Mutational analysis of a minibinder against a DUF3253 domain-containing protein

The target is a DUF3253 domain-containing protein from Acidobacteriaceae.

Target sequence: MKREESTIRATILHLLKQRGEGKTICPSEVARAIAGDTRSDWEPWMEPIRNVAAGMADEGRLQITQRGHPVNAATAKGPIRLRLP

Starting minibinder sequence: GPPFTPAEREIRENESNFVAALALLRENGAERTPAGRRILDRVRRLFRKGRATAAALLALVREWRRLRQ

Computed backbone of the complex, before any changes:
Amino acid sequence: MKREESTIRATILHLLKQRGEGKTICPSEVARAIAGDTRSDWEPWMEPIRNVAAGMADEGRLQITQRGHPVNAATAKGPIRLRLP
Amino acid sequence: GPPFTPAEREIRENESNFVAALALLRENGAERTPAGRRILDRVRRLFRKGRATAAALLALVREWRRLRQ
């Protein structure tokens, strides 16, 4: 779990830095970066990614948005976006 | 035997080396070709098996460099 969590954090930050300031990524993008494009490989990563992203947001290291507005990942329903603060 | 160096301990953990190798491969076009995608899958497989050492990752990165030239 700690190893997977560290991989998720590093992947989120790398993809956001590559994308550029002010841009967003989605959790499935992170999952596919880690596991590849096969759905059965990347889909199990979705819940861990959402949990790690929420923790990063609590630490002030990430902003989670929905339709461009900051949201609480624990209560938000539907697709979310991740961005640098 | 001698204790692991800081670099050797980091290799044993491998999360940042794995992410860096994937990023380097993608930045160099690996996702756009069948050969590159096979290299990416091999990197992922090493990670899943706990065998993504720096040496193994570098070998795959260098293999991609040869293939795309």

All structures and binding effects described here are computed predictions, and none has been measured in an experiment.

1. The first variant combines the binder mutations R12→K in helix 1, E15→M in the following loop and A23→D in helix 2. The starting design has no reliable placement on the target, so the old residues have no assignable contacts. The variant is inferior by the score, and the starting design remains the running best. Its placement is equally unresolved, leaving the decline unexplained.

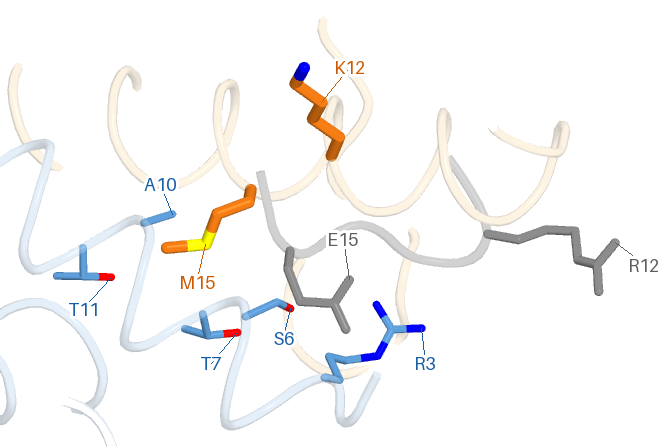
E15→M and R12→K near target R3, S6, T7, A10 and T11, with old side chains in gray, new ones in orange and target residues in blue. In every panel, a dashed line is a polar contact in that particular model; the description keeps to bonds found in a majority of the models.

2. R44→G removes a helix 3 side chain whose partners are likewise undefined. The mutation is predicted to impair binding and is discarded. No dependable complex emerges, although glycine may plausibly destabilize the helix.

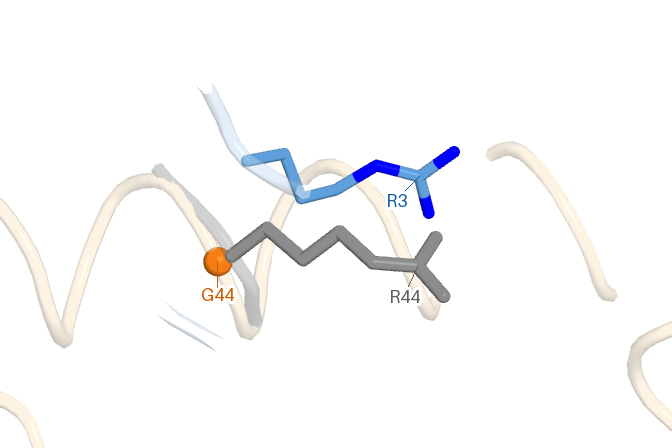
R44→G near target R3, with the old binder superposed on the new pose.

3. F47→Y adds a hydroxyl to a helix 3 ring with no established contacts. The modelled interaction gets much stronger, and this variant becomes the running best. The binder now has a defined position: Y47 rests against target R3, T7 and W45, hydrogen-bonding to R3 through its backbone and to T7 through its side chain. The hydroxyl probably fixes the ring in place by pairing with the threonine.

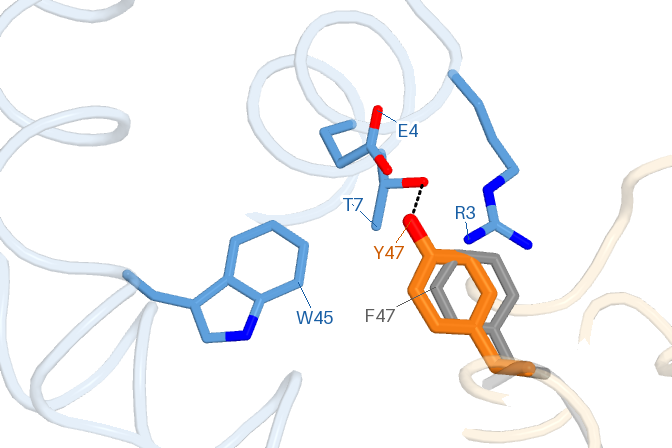
F47→Y beside target R3, E4, T7 and W45.

4. R44→G is now made in the Y47 background, where the arginine hydrogen-bonds to the backbone of target R32, A33 and I34 and lies against I34, A35 and G36. The variant is far inferior by the score and is dropped. It no longer docks convincingly. Arginine probably suits this site because the target helix ends here, exposing carbonyl oxygens to its positively charged donor group.

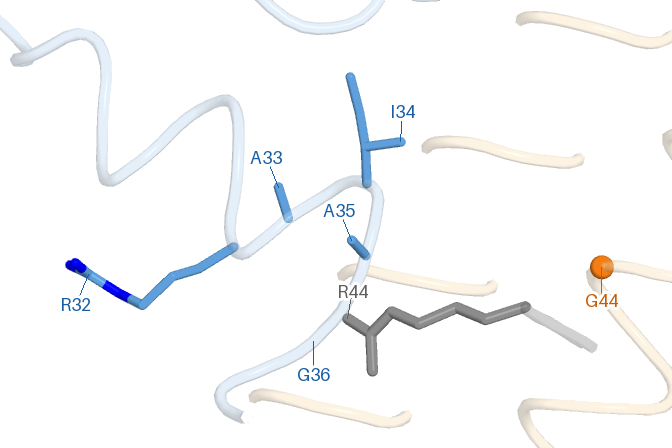
R44→G beside target R32 through G36.

5. E27→V replaces a helix 2 glutamate that only grazes target H14 and Q18. The mutation is predicted to improve binding and is carried forward. Valine touches the same residues just as lightly, while binder L22 gains contact with target A33 and binder R44 loses its hydrogen bond to target I34. A small shift in packing may be responsible, but the contacts give no clear explanation.

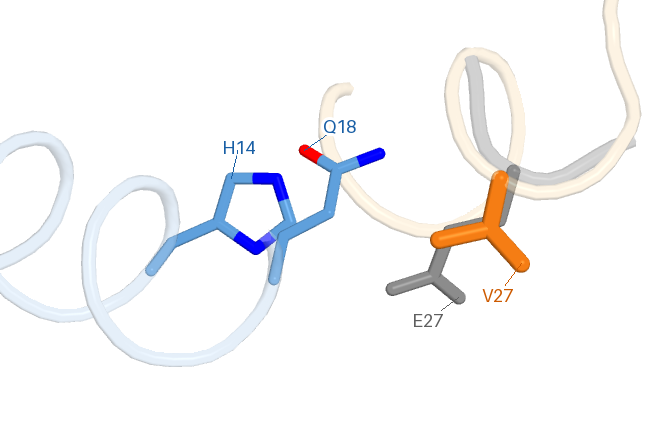
E27→V near target H14 and Q18.

6. L22→I and V27→Q in helix 2 accompany D41→A in helix 3. Beforehand, L22 sits against target A33, V27 brushes target H14 and Q18, and D41 has no persistent partner. The combination is superior by the score and becomes the running best. Q27 now packs against target Q18, whereas I22 only skims A33. Binder R26 also meets A33, R44 recovers its bond to target I34, and binder E31 comes near the similarly charged target D37. The added contacts may outweigh that repulsion, but no single mutation can be credited.

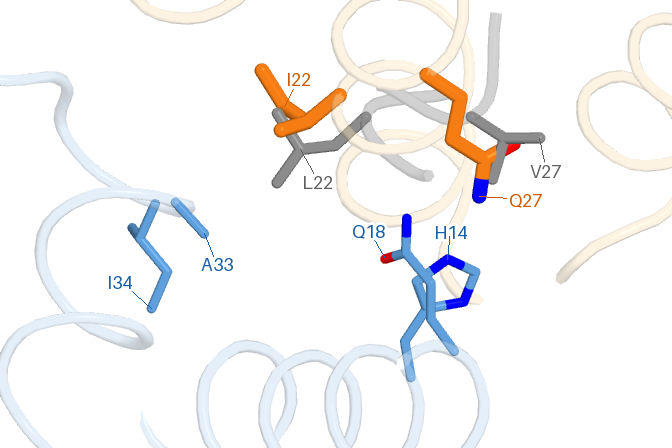
V27→Q and L22→I with target H14, Q18, A33 and I34.

7. V19→L, I22→Y and Q27→V all alter helix 2, where V19 lies against target T7, A10 and H14, I22 grazes target A33, and Q27 contacts target Q18. The modelled interaction gets much weaker, and the running best stands. The variant has no reliable placement. Larger side chains at 19 and 22 may crowd the interface, though the three effects cannot be separated.

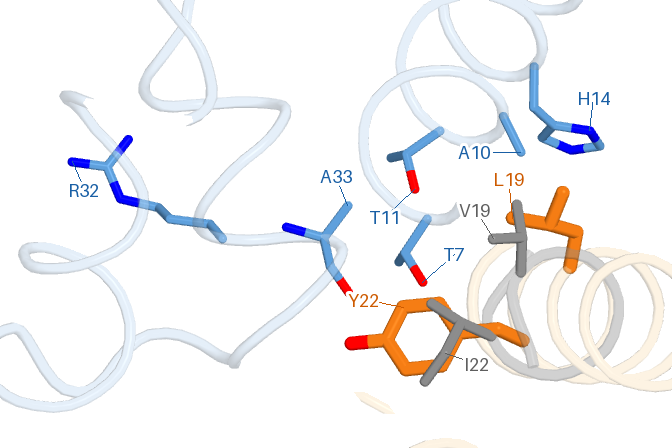
V19→L and I22→Y, superposed on the earlier pose, with target T7, A10, T11, H14, R32 and A33.

8. F18→V shrinks a helix 2 residue that contacts target T7 and I34. It is predicted to impair binding greatly, so F18 stays. Valine makes no lasting contact with the target, probably because it is too short to reach the surface that the ring covers.

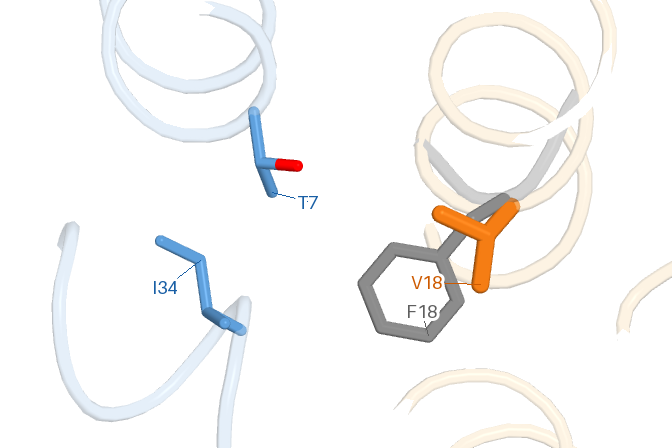
F18→V with target T7 and I34.

9. Y47→F removes the hydroxyl from the ring that rests on target R3, T7 and W45 and hydrogen-bonds to T7. By the score the variant is far inferior, and Y47 is retained. Phenylalanine preserves the packing and the backbone bond to R3 but loses the bond to T7. This points to the hydroxyl as the source of tyrosine's advantage.

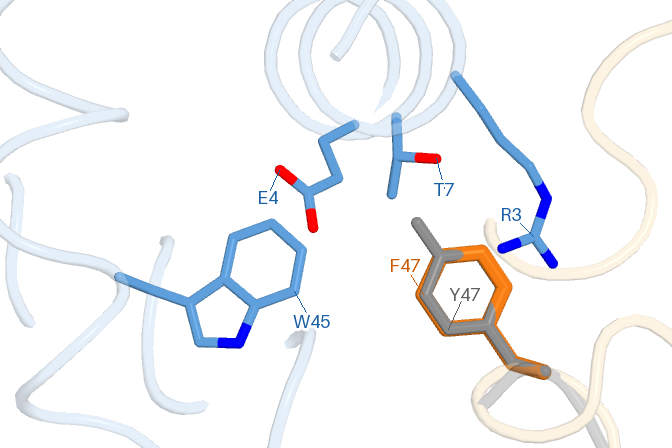
Y47→F beside target R3, E4, T7 and W45.

10. S16→V in the loop is combined with I22→Q in helix 2 and R48→W in helix 3. S16 has no regular partner, while I22 and R48 lightly touch target A33 and R3, respectively. Predicted binding is severely impaired, and none of the mutations is kept. The complex becomes uncertain, so contacts cannot identify the cause, although the bulk of tryptophan next to Y47 is one possibility.

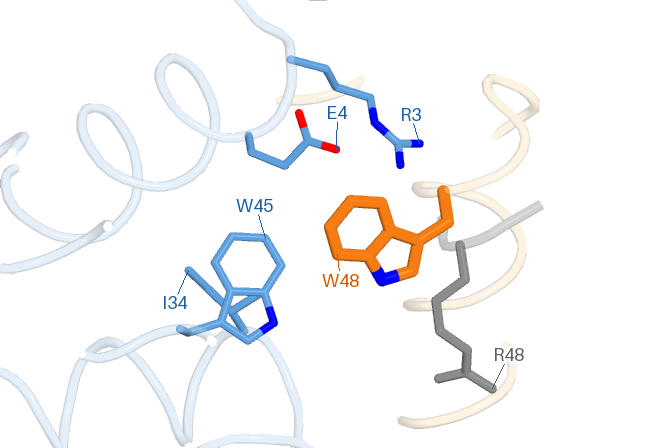
R48→W, superposed on the earlier pose, with target R3, E4, I34 and W45.

11. V19→H changes only the valine that nestles against target T7, A10 and H14. The modelled interaction weakens sharply, and valine stays. The binder no longer settles in a credible position, suggesting that this patch accommodates a compact nonpolar group more readily than a larger, polar ring.

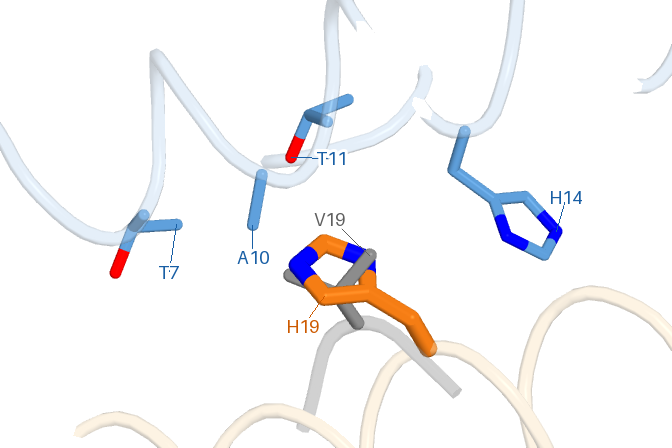
V19→H, superposed on the earlier pose, with target T7, A10, T11 and H14.

12. R44→Y replaces the arginine that bonds to the backbone of target R32, A33 and I34 and leans on A35 and G36. The variant is far inferior by the score and is set aside. No trustworthy arrangement is found. Tyrosine is large, but its lone hydroxyl presumably cannot reproduce the spread of hydrogen bonds that arginine donates.

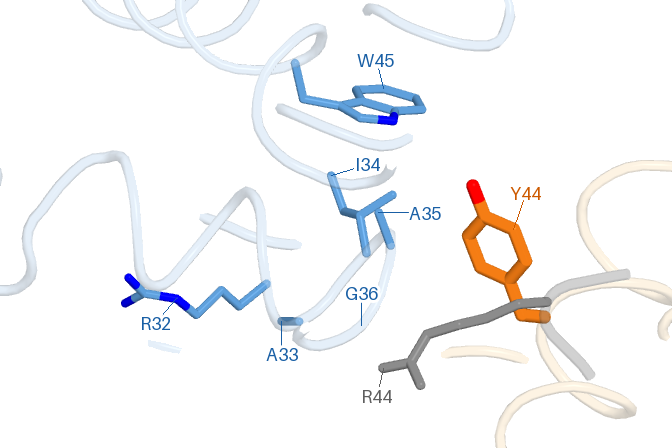
R44→Y, superposed on the earlier pose, with target R32 through G36 and W45.

13. N17→G removes a side chain at the start of helix 2 that has no sustained contact with the target. The mutation is predicted to improve binding and joins the running best. Glycine makes no such contact either, so the interface does not explain the gain. It may ease the backbone turn leading into F18 and V19.

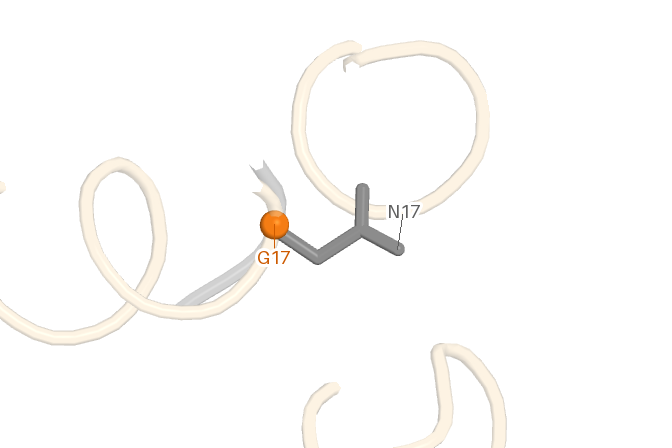
N17→G, with no target residue close enough to be drawn.

14. E15→D shortens an acidic loop residue with no consistent target partner. The score is essentially unchanged, and the running best keeps E15. Aspartate also lacks a partner, although binder V19 picks up contact with target H14. A conservative change outside the interface plausibly matters little.

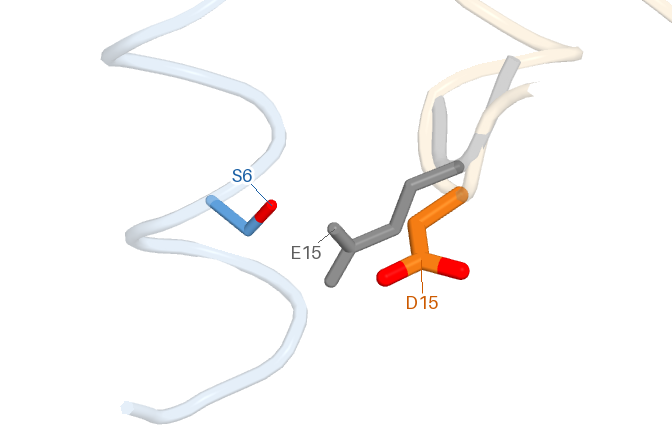
E15→D near target S6.

15. R44→E reverses the charge of the residue bonded to the backbone of target R32, A33 and I34. The modelled interaction becomes far weaker, so arginine is kept. The variant cannot be placed with confidence. Glutamate cannot donate these hydrogen bonds and is probably repelled by the carbonyl oxygens at the helix end.

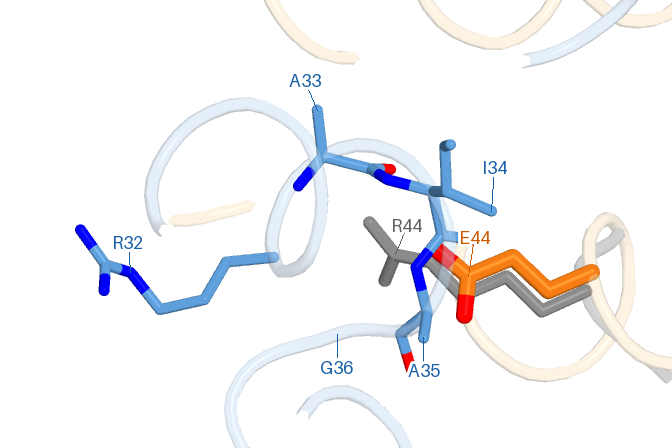
R44→E, superposed on the earlier pose, with target R32 through G36.

16. Y47→P replaces the helix 3 tyrosine that engages target R3, T7 and W45. It is predicted to impair binding severely and is not adopted. No well-defined complex remains. Proline lacks both the aromatic ring and the hydroxyl, and it may also distort the helix that carries R44.

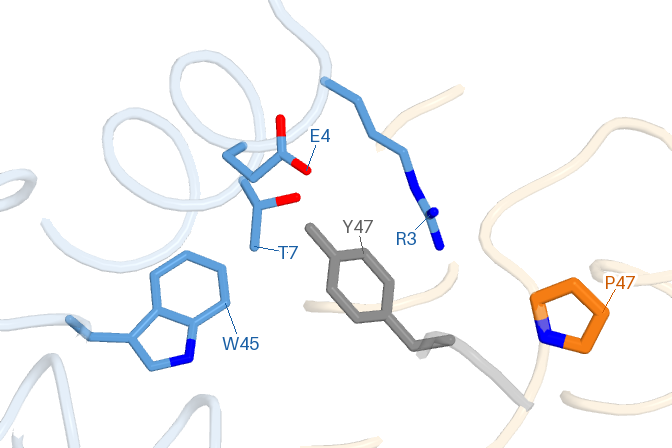
Y47→P, superposed on the earlier pose, with target R3, E4, T7 and W45.

17. E15→Y, F18→D and R44→Q are made together. E15 has no stable contact, F18 covers target T7 and I34, and R44 engages target R32 through G36. The variant is far inferior by the score, leaving the running best unchanged. Its docking is unresolved. Losing either F18 or R44 could suffice, judging from the single mutations, but their shares here are unknown.

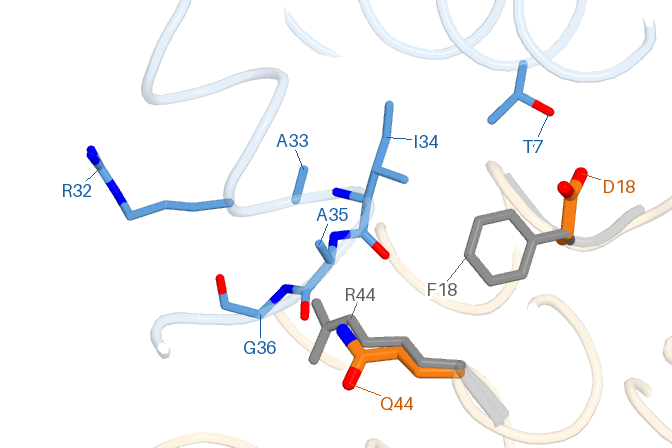
R44→Q and F18→D, superposed on the earlier pose, with target T7 and R32 through G36.

18. Y47→H substitutes a smaller ring for the tyrosine that contacts target R3, T7 and W45. The modelled interaction gets much weaker, and tyrosine remains. Histidine still touches R3 and hydrogen-bonds to T7, and binder V19 gains contact with target H14. However, the backbone bond to R3 and the packing against T7 and W45 disappear, which suggests that a bond to T7 is insufficient without tyrosine's reach and surface.

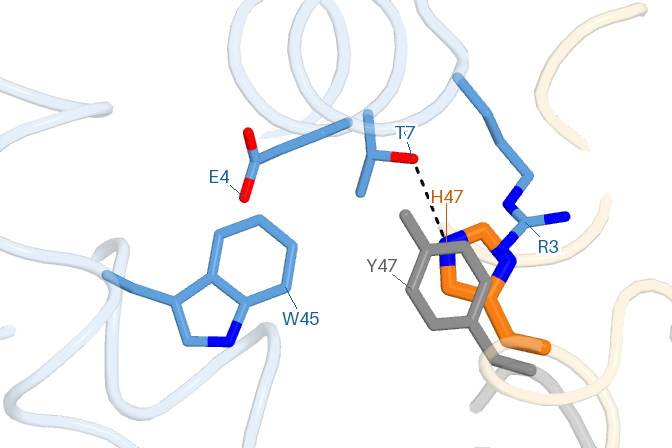
Y47→H beside target R3, E4, T7 and W45.

The overall best design is variant 13, which differs from the start by N17→G, L22→I, E27→Q, D41→A and F47→Y. It is far superior to the starting design by the score, and its interface is predicted with confidence.

Final sequence: GPPFTPAEREIRENESGFVAAIALLRQNGAERTPAGRRILARVRRLYRKGRATAAALLALVREWRRLRQ

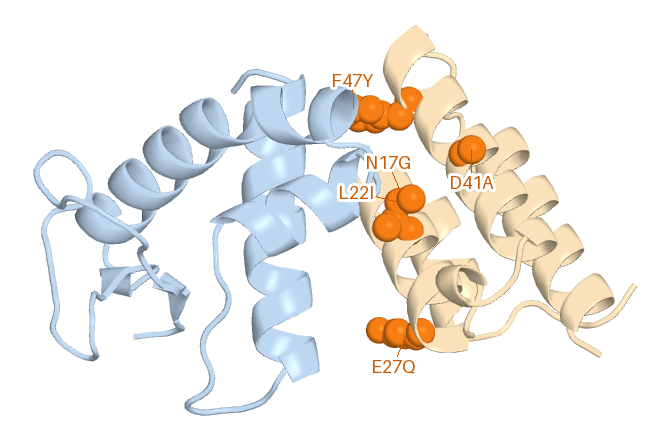
The whole final complex, with the target in pale blue, the binder in pale orange and side chains that differ from the start as orange spheres.

The predictions favor a binder with two anchors on helix 3. Position 47 calls for tyrosine, which combines packing against target R3, T7 and W45 with a hydrogen bond to T7. Phenylalanine and histidine each supply only part of this, and proline also fares poorly. Position 44 calls for arginine, which bonds to the target backbone from R32 to I34, a role that glycine, tyrosine and glutamate do not fill.

On helix 2, the predictions favor a large aromatic side chain at 18 to reach target T7 and I34, and a compact nonpolar one at 19 against target T7 and A10. Binder A23 and R26 extend the interface to target H14 and A33, respectively, although neither is tested alone. Glycine at 17 helps without a steady contact, while I22, Q27 and A41 are supported only as a group. The changes to avoid for predicted binding are replacing either anchor, shrinking F18 and putting a bulky polar residue at 19.